# Design review: a nanobody against a C_GCAxxG_C_C family protein

The target was a C_GCAxxG_C_C family protein from Candidatus Lokiarchaeota archaeon.

Target sequence, possibly a single domain: MSRIEEAVSYFKGNCNCAQSVLSSYSTQYGLDRDKALKISTGFGGGMARFGRTCGAVTGAYIVIGLKYGMGINNNVEAKEKTYQVIREFSERFQKSYGSVLCKELLGCDINTPEGKVYFDQNELFEKKCLQYVKNSAEILELLL

Starting nanobody, numbered sequentially rather than by an antibody scheme: EVQLVESGGGLVQAGGSLRLSCVASGINISGNLMAWYRQPPGNERDWVATIFGDGTNYADSVKGRFTVSRDNAKNTLYLQMNSLEPEDTATYYCWDGRRDIWGQGTLVTVSS

Predicted starting complex, target first:
Amino acid sequence: MSRIEEAVSYFKGNCNCAQSVLSSYSTQYGLDRDKALKISTGFGGGMARFGRTCGAVTGAYIVIGLKYGMGINNNVEAKEKTYQVIREFSERFQKSYGSVLCKELLGCDINTPEGKVYFDQNELFEKKCLQYVKNSAEILELLL
Amino acid sequence: EVQLVESGGGLVQAGGSLRLSCVASGINISGNLMAWYRQPPGNERDWVATIFGDGTNYADSVKGRFTVSRDNAKNTLYLQMNSLEPEDTATYYCWDGRRDIWGQGTLVTVSS
Repeated sequence: MSRIEEAVSYFKGNCNCAQSVLSSYSTQYGLDRDKALKISTGFGGGMARFGRTCGAVTGAYIVIGLKYGMGINNNVEAKEKTYQVIREFSERFQKSYGSVLCKELLGCDINTPEGKVYFDQNELFEKKCLQYVKNSAEILELLL
Repeated sequence: EVQLVESGGGLVQAGGSLRLSCVASGINISGNLMAWYRQPPGNERDWVATIFGDGTNYADSVKGRFTVSRDNAKNTLYLQMNSLEPEDTATYYCWDGRRDIWGQGTLVTVSS
């Protein structure tokens, strides 16, 4: 099973979009799945349903940080490389959908009753969010 | 050789309809993220619509008027444009997100 297929499968299960993307890659970089799920929980719904950066995107940022990030060795080159890869990821996702913001990507505010009804009635979980998770994983496969 | 070739552009009066086609060769677009962009005269290229799997997304300016679709047997992406306005005047481009390749564009002119 590819990491793309894992991310999609996790999202269809109990994971939010950030958990799905992060936990599909995290063990490869030494972060166990339980910790990955905990760390990424709050990024669902565009950061706790505020509709900000999509969890499929923020989950990917964490994966990029696990591979390239500046750890305790204070390596400035690792920081700059991480920023570079994150910019490339964000540009590709933006190019695909015109935004990285969950509220704009969904066209509704899921933190309101009206937005939640719209989300459910239009099947946005399967029609949109699932595709964002899949596309995020596909972009990661190009960049890692 | 991988190519995307757009067609179906032309001159149309406001309120009219037009269907753009993007025929792919050298690649199979089935399952790919595919998008339409447009570049109004003297302006930057703007995102219009995306299709990926069963999902579609539209820019606010075209929502309800434009429909993106795909015919996998013909390896062709479509953009159905209804209720056209002069502001829709642009060169329209097809984009394959998997390979990051563009077509050459097809001009749409909407007269008032």

Every structure and binding outcome described here was computed, not measured.

## CDR2 beside target Tyr97 and Tyr132

For the p.Asn57Ile mutant, predicted affinity improved over the starting design. In the binder's CDR2, Asn57 had rested against target Tyr97 and hydrogen-bonded to target Tyr132. Isoleucine gave up that bond, kept the Tyr97 contact and reached target Leu105. Nearby, binder Thr50 shifted its packing from target Tyr97 to Ser96, and binder Phe52 exchanged target Lys134 and Asn135 for Tyr97 and Lys128. A nonpolar side chain seemed to suit this patch better than an amide. The mutant became the current lead.

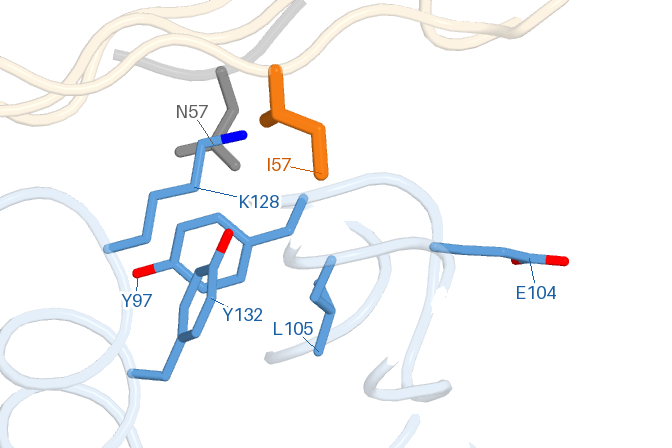
The p.Asn57Ile edit, with the old side chain in gray, the new one in orange, and target Tyr97, Glu104, Leu105, Lys128 and Tyr132 in blue. In every panel, a dashed line is a polar contact in that particular model; a bond that most other predictions lack is treated as absent in the text.

## CDR1 and CDR3 around target Ser96

The p.Leu33Tyr mutant looked, in prediction, like a large step backward from the current lead. Leu33, in the binder's CDR1, had lain against target Ser96 and Tyr97. With tyrosine there, the binder could not be placed reliably on the target, leaving no new contacts to examine. The rigid ring may have been too large for the space that leucine filled. Leu33 was kept.

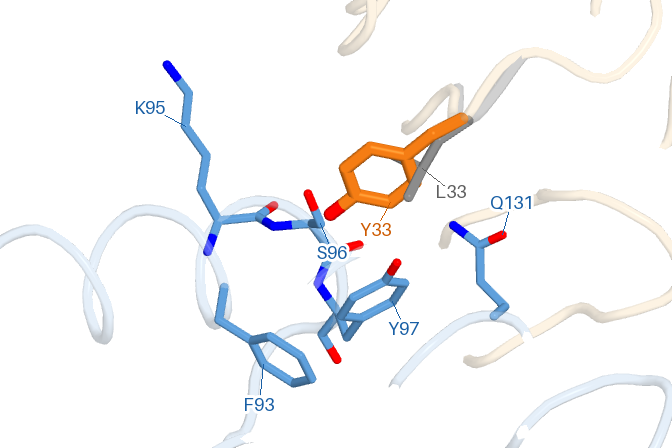
The p.Leu33Tyr mutant laid onto the earlier design's pose, with target Phe93, Lys95, Ser96, Tyr97 and Gln131.

Engineered into the current lead, p.Trp95Tyr greatly loosened predicted binding. The binder's CDR3 residue Trp95 had covered target Lys95 and Ser96, and the mutant yielded no trustworthy complex. Tyrosine is also aromatic, so the broader face or particular shape of the indole may have been what this site needed. The edit was dropped.

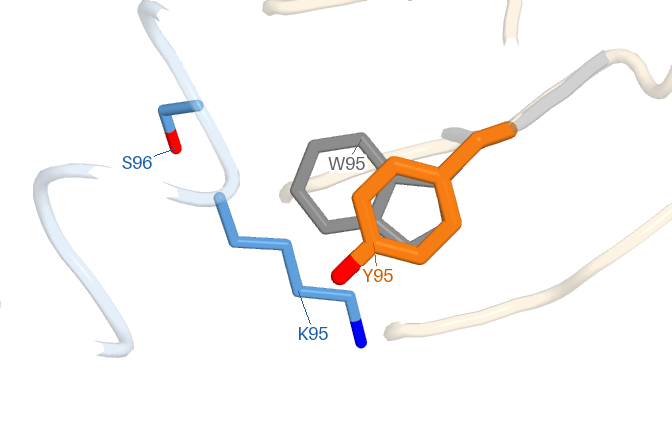
The p.Trp95Tyr mutant overlaid on the earlier design's pose, beside target Lys95 and Ser96.

## CDR2 along target Gln131 and Tyr132

The p.Phe52Thr edit was predicted to make the binder neither tighter nor looser than the current lead. Phe52, in CDR2, had touched target Tyr97, Lys128, Gln131 and Tyr132. The smaller threonine hydrogen-bonded to Gln131 instead, and the binder shifted on the target. Binder Asp54 gained a salt bridge to target Lys134, binder Leu33 met target Asn135, and binder Thr50 moved its packing from target Ser96 to Tyr97. Binder Ile57 lost target Leu105. The new interactions apparently offset the lost packing, and the lead kept Phe52.

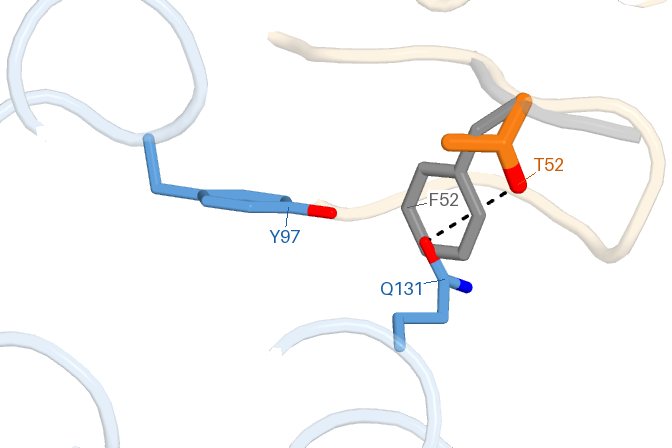
The p.Phe52Thr edit, with the old binder laid onto the new pose near target Tyr97 and Gln131.

In the presence of p.Phe52Asn, modelled binding appeared sharply diminished relative to the current lead. This edit also removed the ring from target Tyr97, Lys128, Gln131 and Tyr132, but no credible arrangement emerged in its place. Being small and polar was evidently not enough, and threonine's result may have depended on its particular geometry. The edit was not retained.

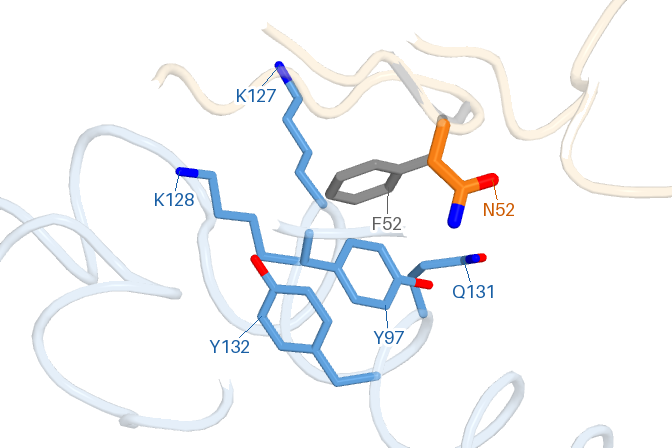
The p.Phe52Asn mutant laid onto the earlier design's pose, with target Tyr97, Lys127, Lys128, Gln131 and Tyr132.

For the p.Ile57Asp mutant, computed affinity declined from that of the current lead. Where Ile57 had met target Tyr97 and Leu105, aspartate touched Tyr97 and Tyr132, hydrogen-bonded to Tyr132 and formed a salt bridge with target Lys128. Binder Phe52 traded target Tyr97 and Lys128 for Lys134, while binder Leu33 and Thr50 picked up target Asn135 and Tyr97, respectively. The polar bonds probably did not repay the loss of nonpolar contact and the cost of stripping water from a carboxylate. Ile57 stayed.

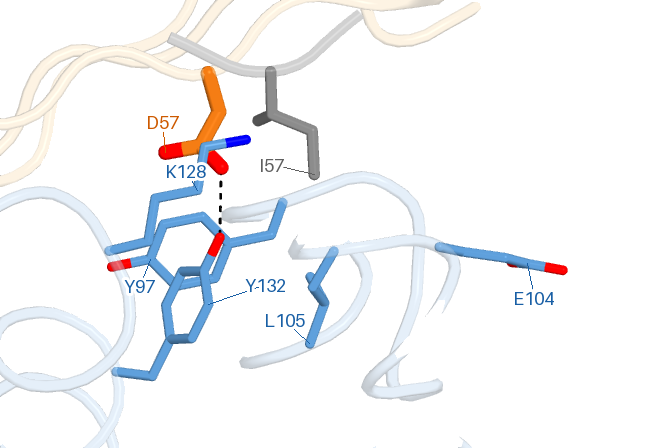
The p.Ile57Asp edit among target Tyr97, Glu104, Leu105, Lys128 and Tyr132.

## CDR1 and CDR2 at target Ser96

The p.Leu33Phe mutant looked like a major setback for predicted binding compared with the current lead. The CDR1 leucine's fit against target Ser96 and Tyr97 gave way to a complex too uncertain to interpret. Phenylalanine lacks tyrosine's hydroxyl yet fared similarly, which pointed to the bulk or flatness of the ring as the shared problem. The lead was unchanged.

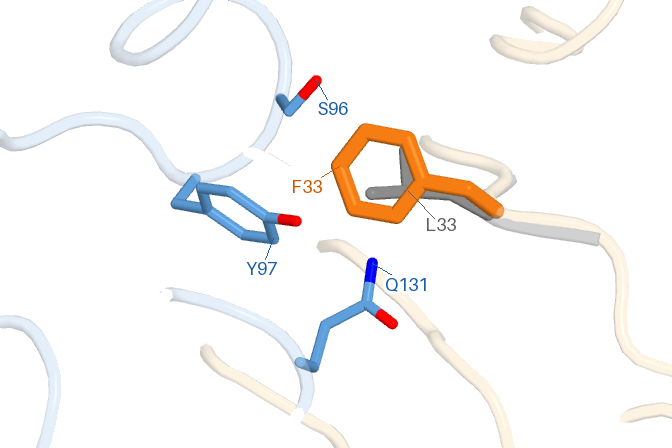
The p.Leu33Phe mutant superposed on the earlier design's pose, with target Ser96, Tyr97 and Gln131.

Introduced into the current lead, p.Thr50Ala loosened modelled binding severely. Thr50, in CDR2, had sat against target Ser96 and hydrogen-bonded to its backbone. Alanine is smaller and has no hydroxyl to offer, and the mutant found no dependable placement. The hydrogen bond was plausibly an anchor, although this edit could not separate its contribution from that of the packing. Thr50 was retained.

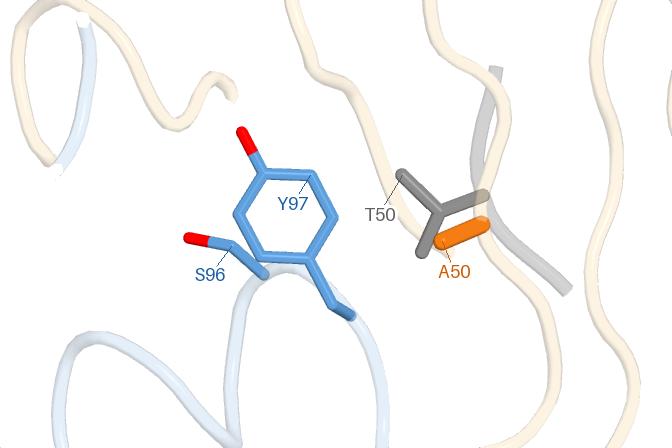
The p.Thr50Ala edit next to target Ser96 and Tyr97.

## CDR2 facing target Lys127 and Lys128

By prediction, p.Gly55Thr likely left the binder about as tight as the current lead. Gly55, in CDR2, had only grazed target Lys127. Threonine hydrogen-bonded to the backbone of that residue and leaned against target Lys128. Binder Ile57 also gained Lys128 but lost target Leu105, and binder Thr50 lost its packing against target Ser96. Gains and losses seemed to cancel, and the edit was not carried forward.

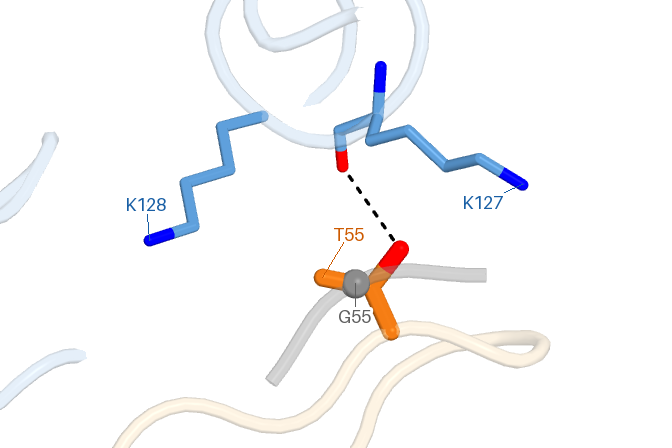
The p.Gly55Thr edit beside target Lys127 and Lys128.

With p.Gly55Ser present, predicted binding appeared enhanced over the current lead. Like threonine, serine replaced glycine's glancing contact with a hydrogen bond to the target Lys127 backbone and contact with Lys128. Binder Ile57 lost target Tyr97 but held on to Leu105, and binder Thr50 stayed against target Ser96. Lacking threonine's methyl group, serine may have supplied the hydroxyl with less disturbance to its neighbors. This mutant, carrying both p.Asn57Ile and p.Gly55Ser, became the current lead.

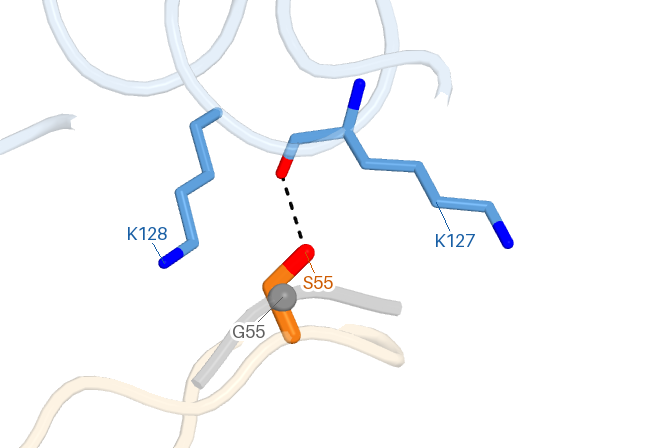
The p.Gly55Ser edit beside target Lys127 and Lys128.

## CDR2 between target Leu105 and Tyr132

For the p.Ile57Asn mutant, predicted affinity fell far below that of the current lead. The edit restored the starting residue while keeping binder Ser55. Isoleucine had been in contact with target Leu105, and without it no convincing bound arrangement was found. This suggested that the benefit of Ser55 depended on Ile57, so both were kept.

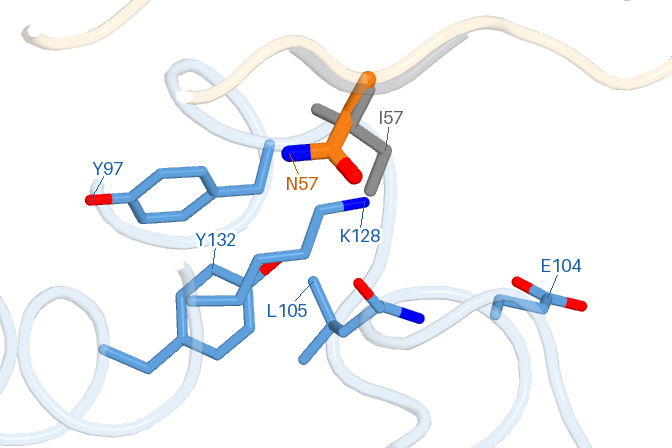
The p.Ile57Asn mutant laid onto the earlier design's pose, with target Tyr97, Glu104, Leu105, Lys128 and Tyr132.

Frankly, the p.Ile57Phe mutant looked like a long step back from the current lead in computed binding. Phenylalanine left target Leu105 and spread across target Tyr97, Lys128, Gln131 and Tyr132, the residues that binder Phe52 had been touching. Phe52 in turn lost Tyr97 and Lys128 and met target Lys134, Asn135 and Glu138, while binder Thr50 lost its packing against target Ser96. The rings may have competed for the same surface, implying that shape mattered here as well as hydrophobicity. The edit was set aside.

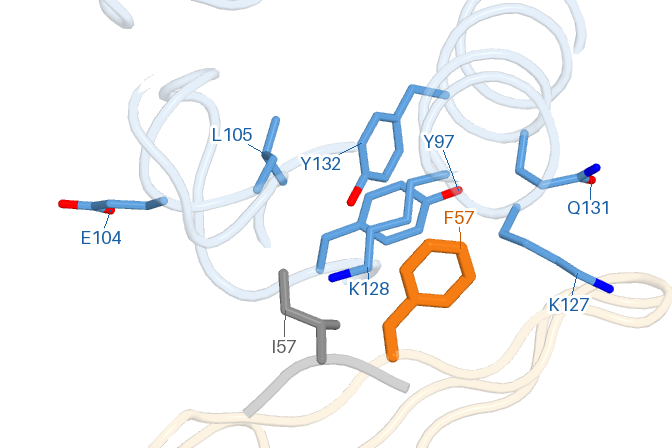
The p.Ile57Phe edit with target Tyr97, Leu105, Lys128, Gln131 and Tyr132 among the residues drawn.

## CDR2 across the target face, from Ser96 to Tyr132

Built into the current lead, p.Thr50His greatly weakened predicted binding. Threonine's close fit and hydrogen bond to the target Ser96 backbone had no interpretable counterpart, because the mutant's placement was unreliable. Histidine can form hydrogen bonds, but from a larger ring with a different reach. Together with the alanine result, this suggested a need for a compact side chain with a well-placed hydroxyl. Thr50 remained.

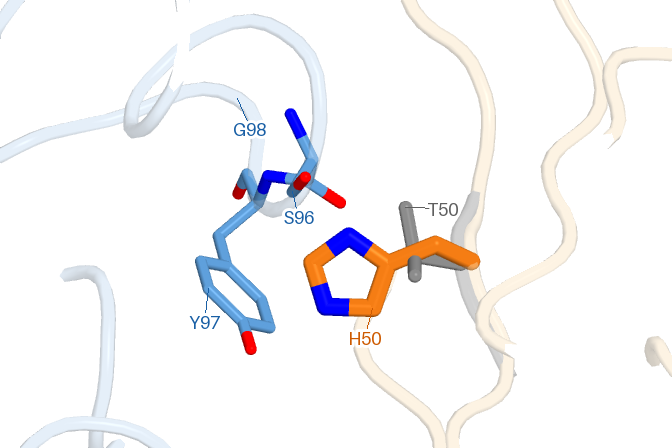
The p.Thr50His mutant overlaid on the earlier design's pose, with target Ser96, Tyr97 and Gly98.

The p.Ser55Tyr edit was predicted to make a much looser binder than the current lead. Serine had bonded to the target Lys127 backbone while touching Lys128, whereas tyrosine gave no well-defined complex. Its hydroxyl sits at the far end of a ring, probably too distant from the binder's main chain to reproduce such a close interaction. The lead kept Ser55.

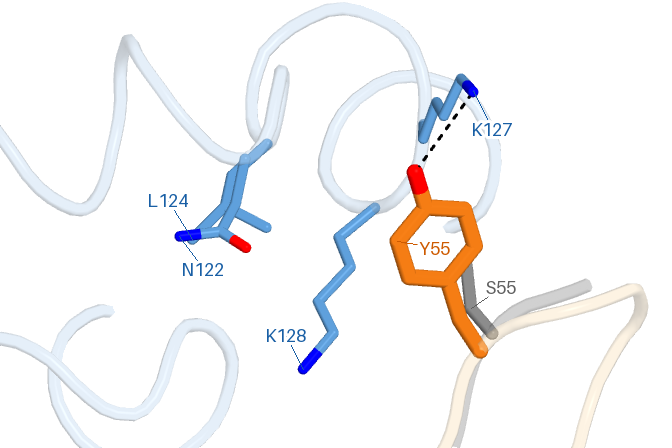
The p.Ser55Tyr edit near target Asn122, Leu124, Lys127 and Lys128.

In the presence of p.Phe52Arg, computed binding appeared greatly reduced from the current lead. The phenyl ring had rested among target Tyr97, Lys128, Gln131 and Tyr132, and the arginine mutant could not be positioned with any certainty. A long, positively charged side chain may have been unwelcome near the target's lysines, though there were no new contacts to confirm this. Phe52 stayed.

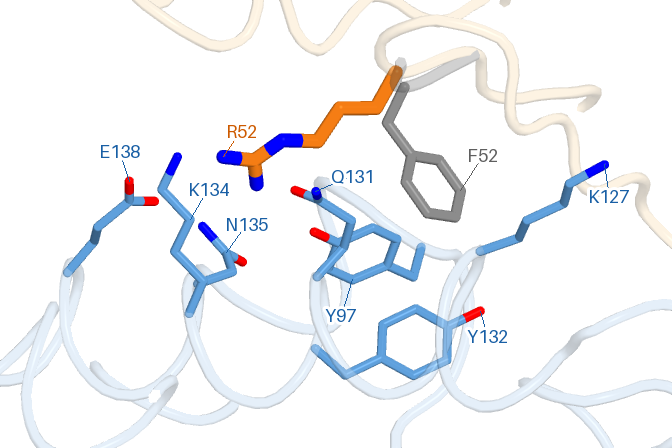
The p.Phe52Arg mutant laid onto the earlier design's pose, with target Tyr97, Lys127, Gln131, Tyr132, Lys134, Asn135 and Glu138.

For p.Ile57Asp, this time alongside binder Ser55, predicted affinity declined steeply from the current lead. Aspartate again gave up target Leu105 for a salt bridge to target Lys128 and a hydrogen bond to Tyr132. Binder Leu33, Tyr37 and Thr50 gained contact with target Asn135, Lys95 and Tyr97, respectively, but binder Phe52 came away from target Tyr97, Lys128 and Tyr132. In both backgrounds, the salt bridge seemed a poor exchange for the packing lost at binder positions 52 and 57. The edit was discarded.

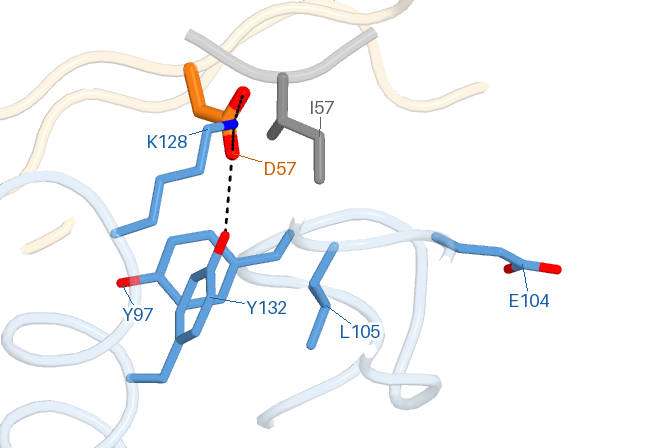
The p.Ile57Asp edit with target Tyr97, Glu104, Leu105, Lys128 and Tyr132.

The p.Ser55His mutant looked like a large step backward from the current lead in predicted binding. It removed the hydroxyl that had engaged the target Lys127 backbone beside Lys128, and no reliable binding geometry resulted. As with tyrosine, a ring was probably too bulky this close to the target's main chain. Ser55 was retained.

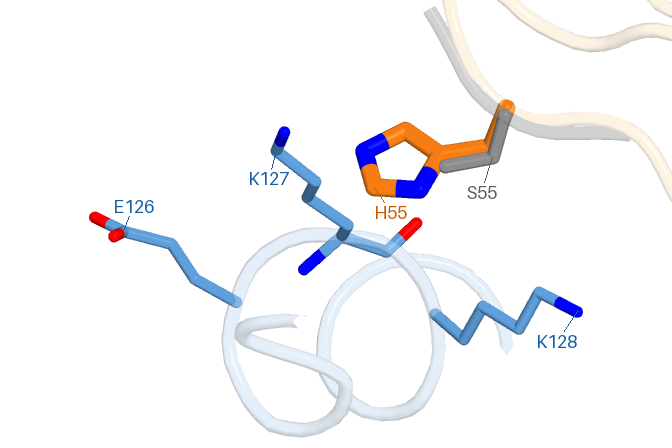
The p.Ser55His mutant superposed on the earlier design's pose, with target Glu126, Lys127 and Lys128.

## The whole interface

The best design overall carried p.Gly55Ser and p.Asn57Ile. It was predicted to bind far better than the starting nanobody, although its interface was modelled with only moderate confidence.

Final sequence: EVQLVESGGGLVQAGGSLRLSCVASGINISGNLMAWYRQPPGNERDWVATIFGDSTIYADSVKGRFTVSRDNAKNTLYLQMNSLEPEDTATYYCWDGRRDIWGQGTLVTVSS

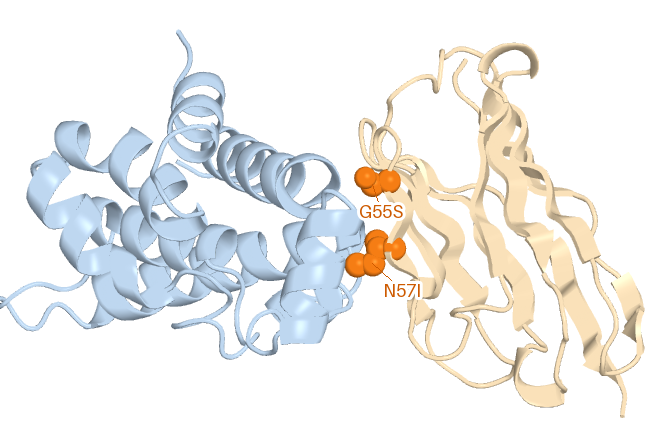
The whole final complex, with the target in pale blue, the binder in pale orange and the side chains changed by p.Gly55Ser and p.Asn57Ile as orange spheres.

The predictions favored a close fit along the target stretch from Lys95 to Gly98. On the binder, that meant an aliphatic Leu33, a broad aromatic Trp95 and a compact Thr50 bonded to the target Ser96 backbone. Binder Tyr37 bonded to the backbone of target Lys95, a residue that also formed a salt bridge with binder Asp100 and touched binder Trp102. Binder Trp47 covered target Tyr97 and Gly98. Positions 37, 47, 100 and 102 were never edited, so their preferences remained untested.

Across the rest of CDR2, the predictions favored a branched, nonpolar Ile57 against target Leu105 and a small hydroxyl-bearing Ser55 at the target Lys127 backbone, next to a backbone hydrogen bond from binder Thr56 to target Lys128. Binder Phe52 bridged target Tyr97 and the Lys128 to Tyr132 region, with threonine a comparable alternative in a shifted pose.

The predictions disfavored rings at binder positions 33, 50, 55 and 57, alanine at 50, tyrosine at 95, and asparagine or arginine at 52. At position 57 they favored isoleucine over both asparagine and aspartate, even where the polar residue offered a hydrogen bond or a salt bridge.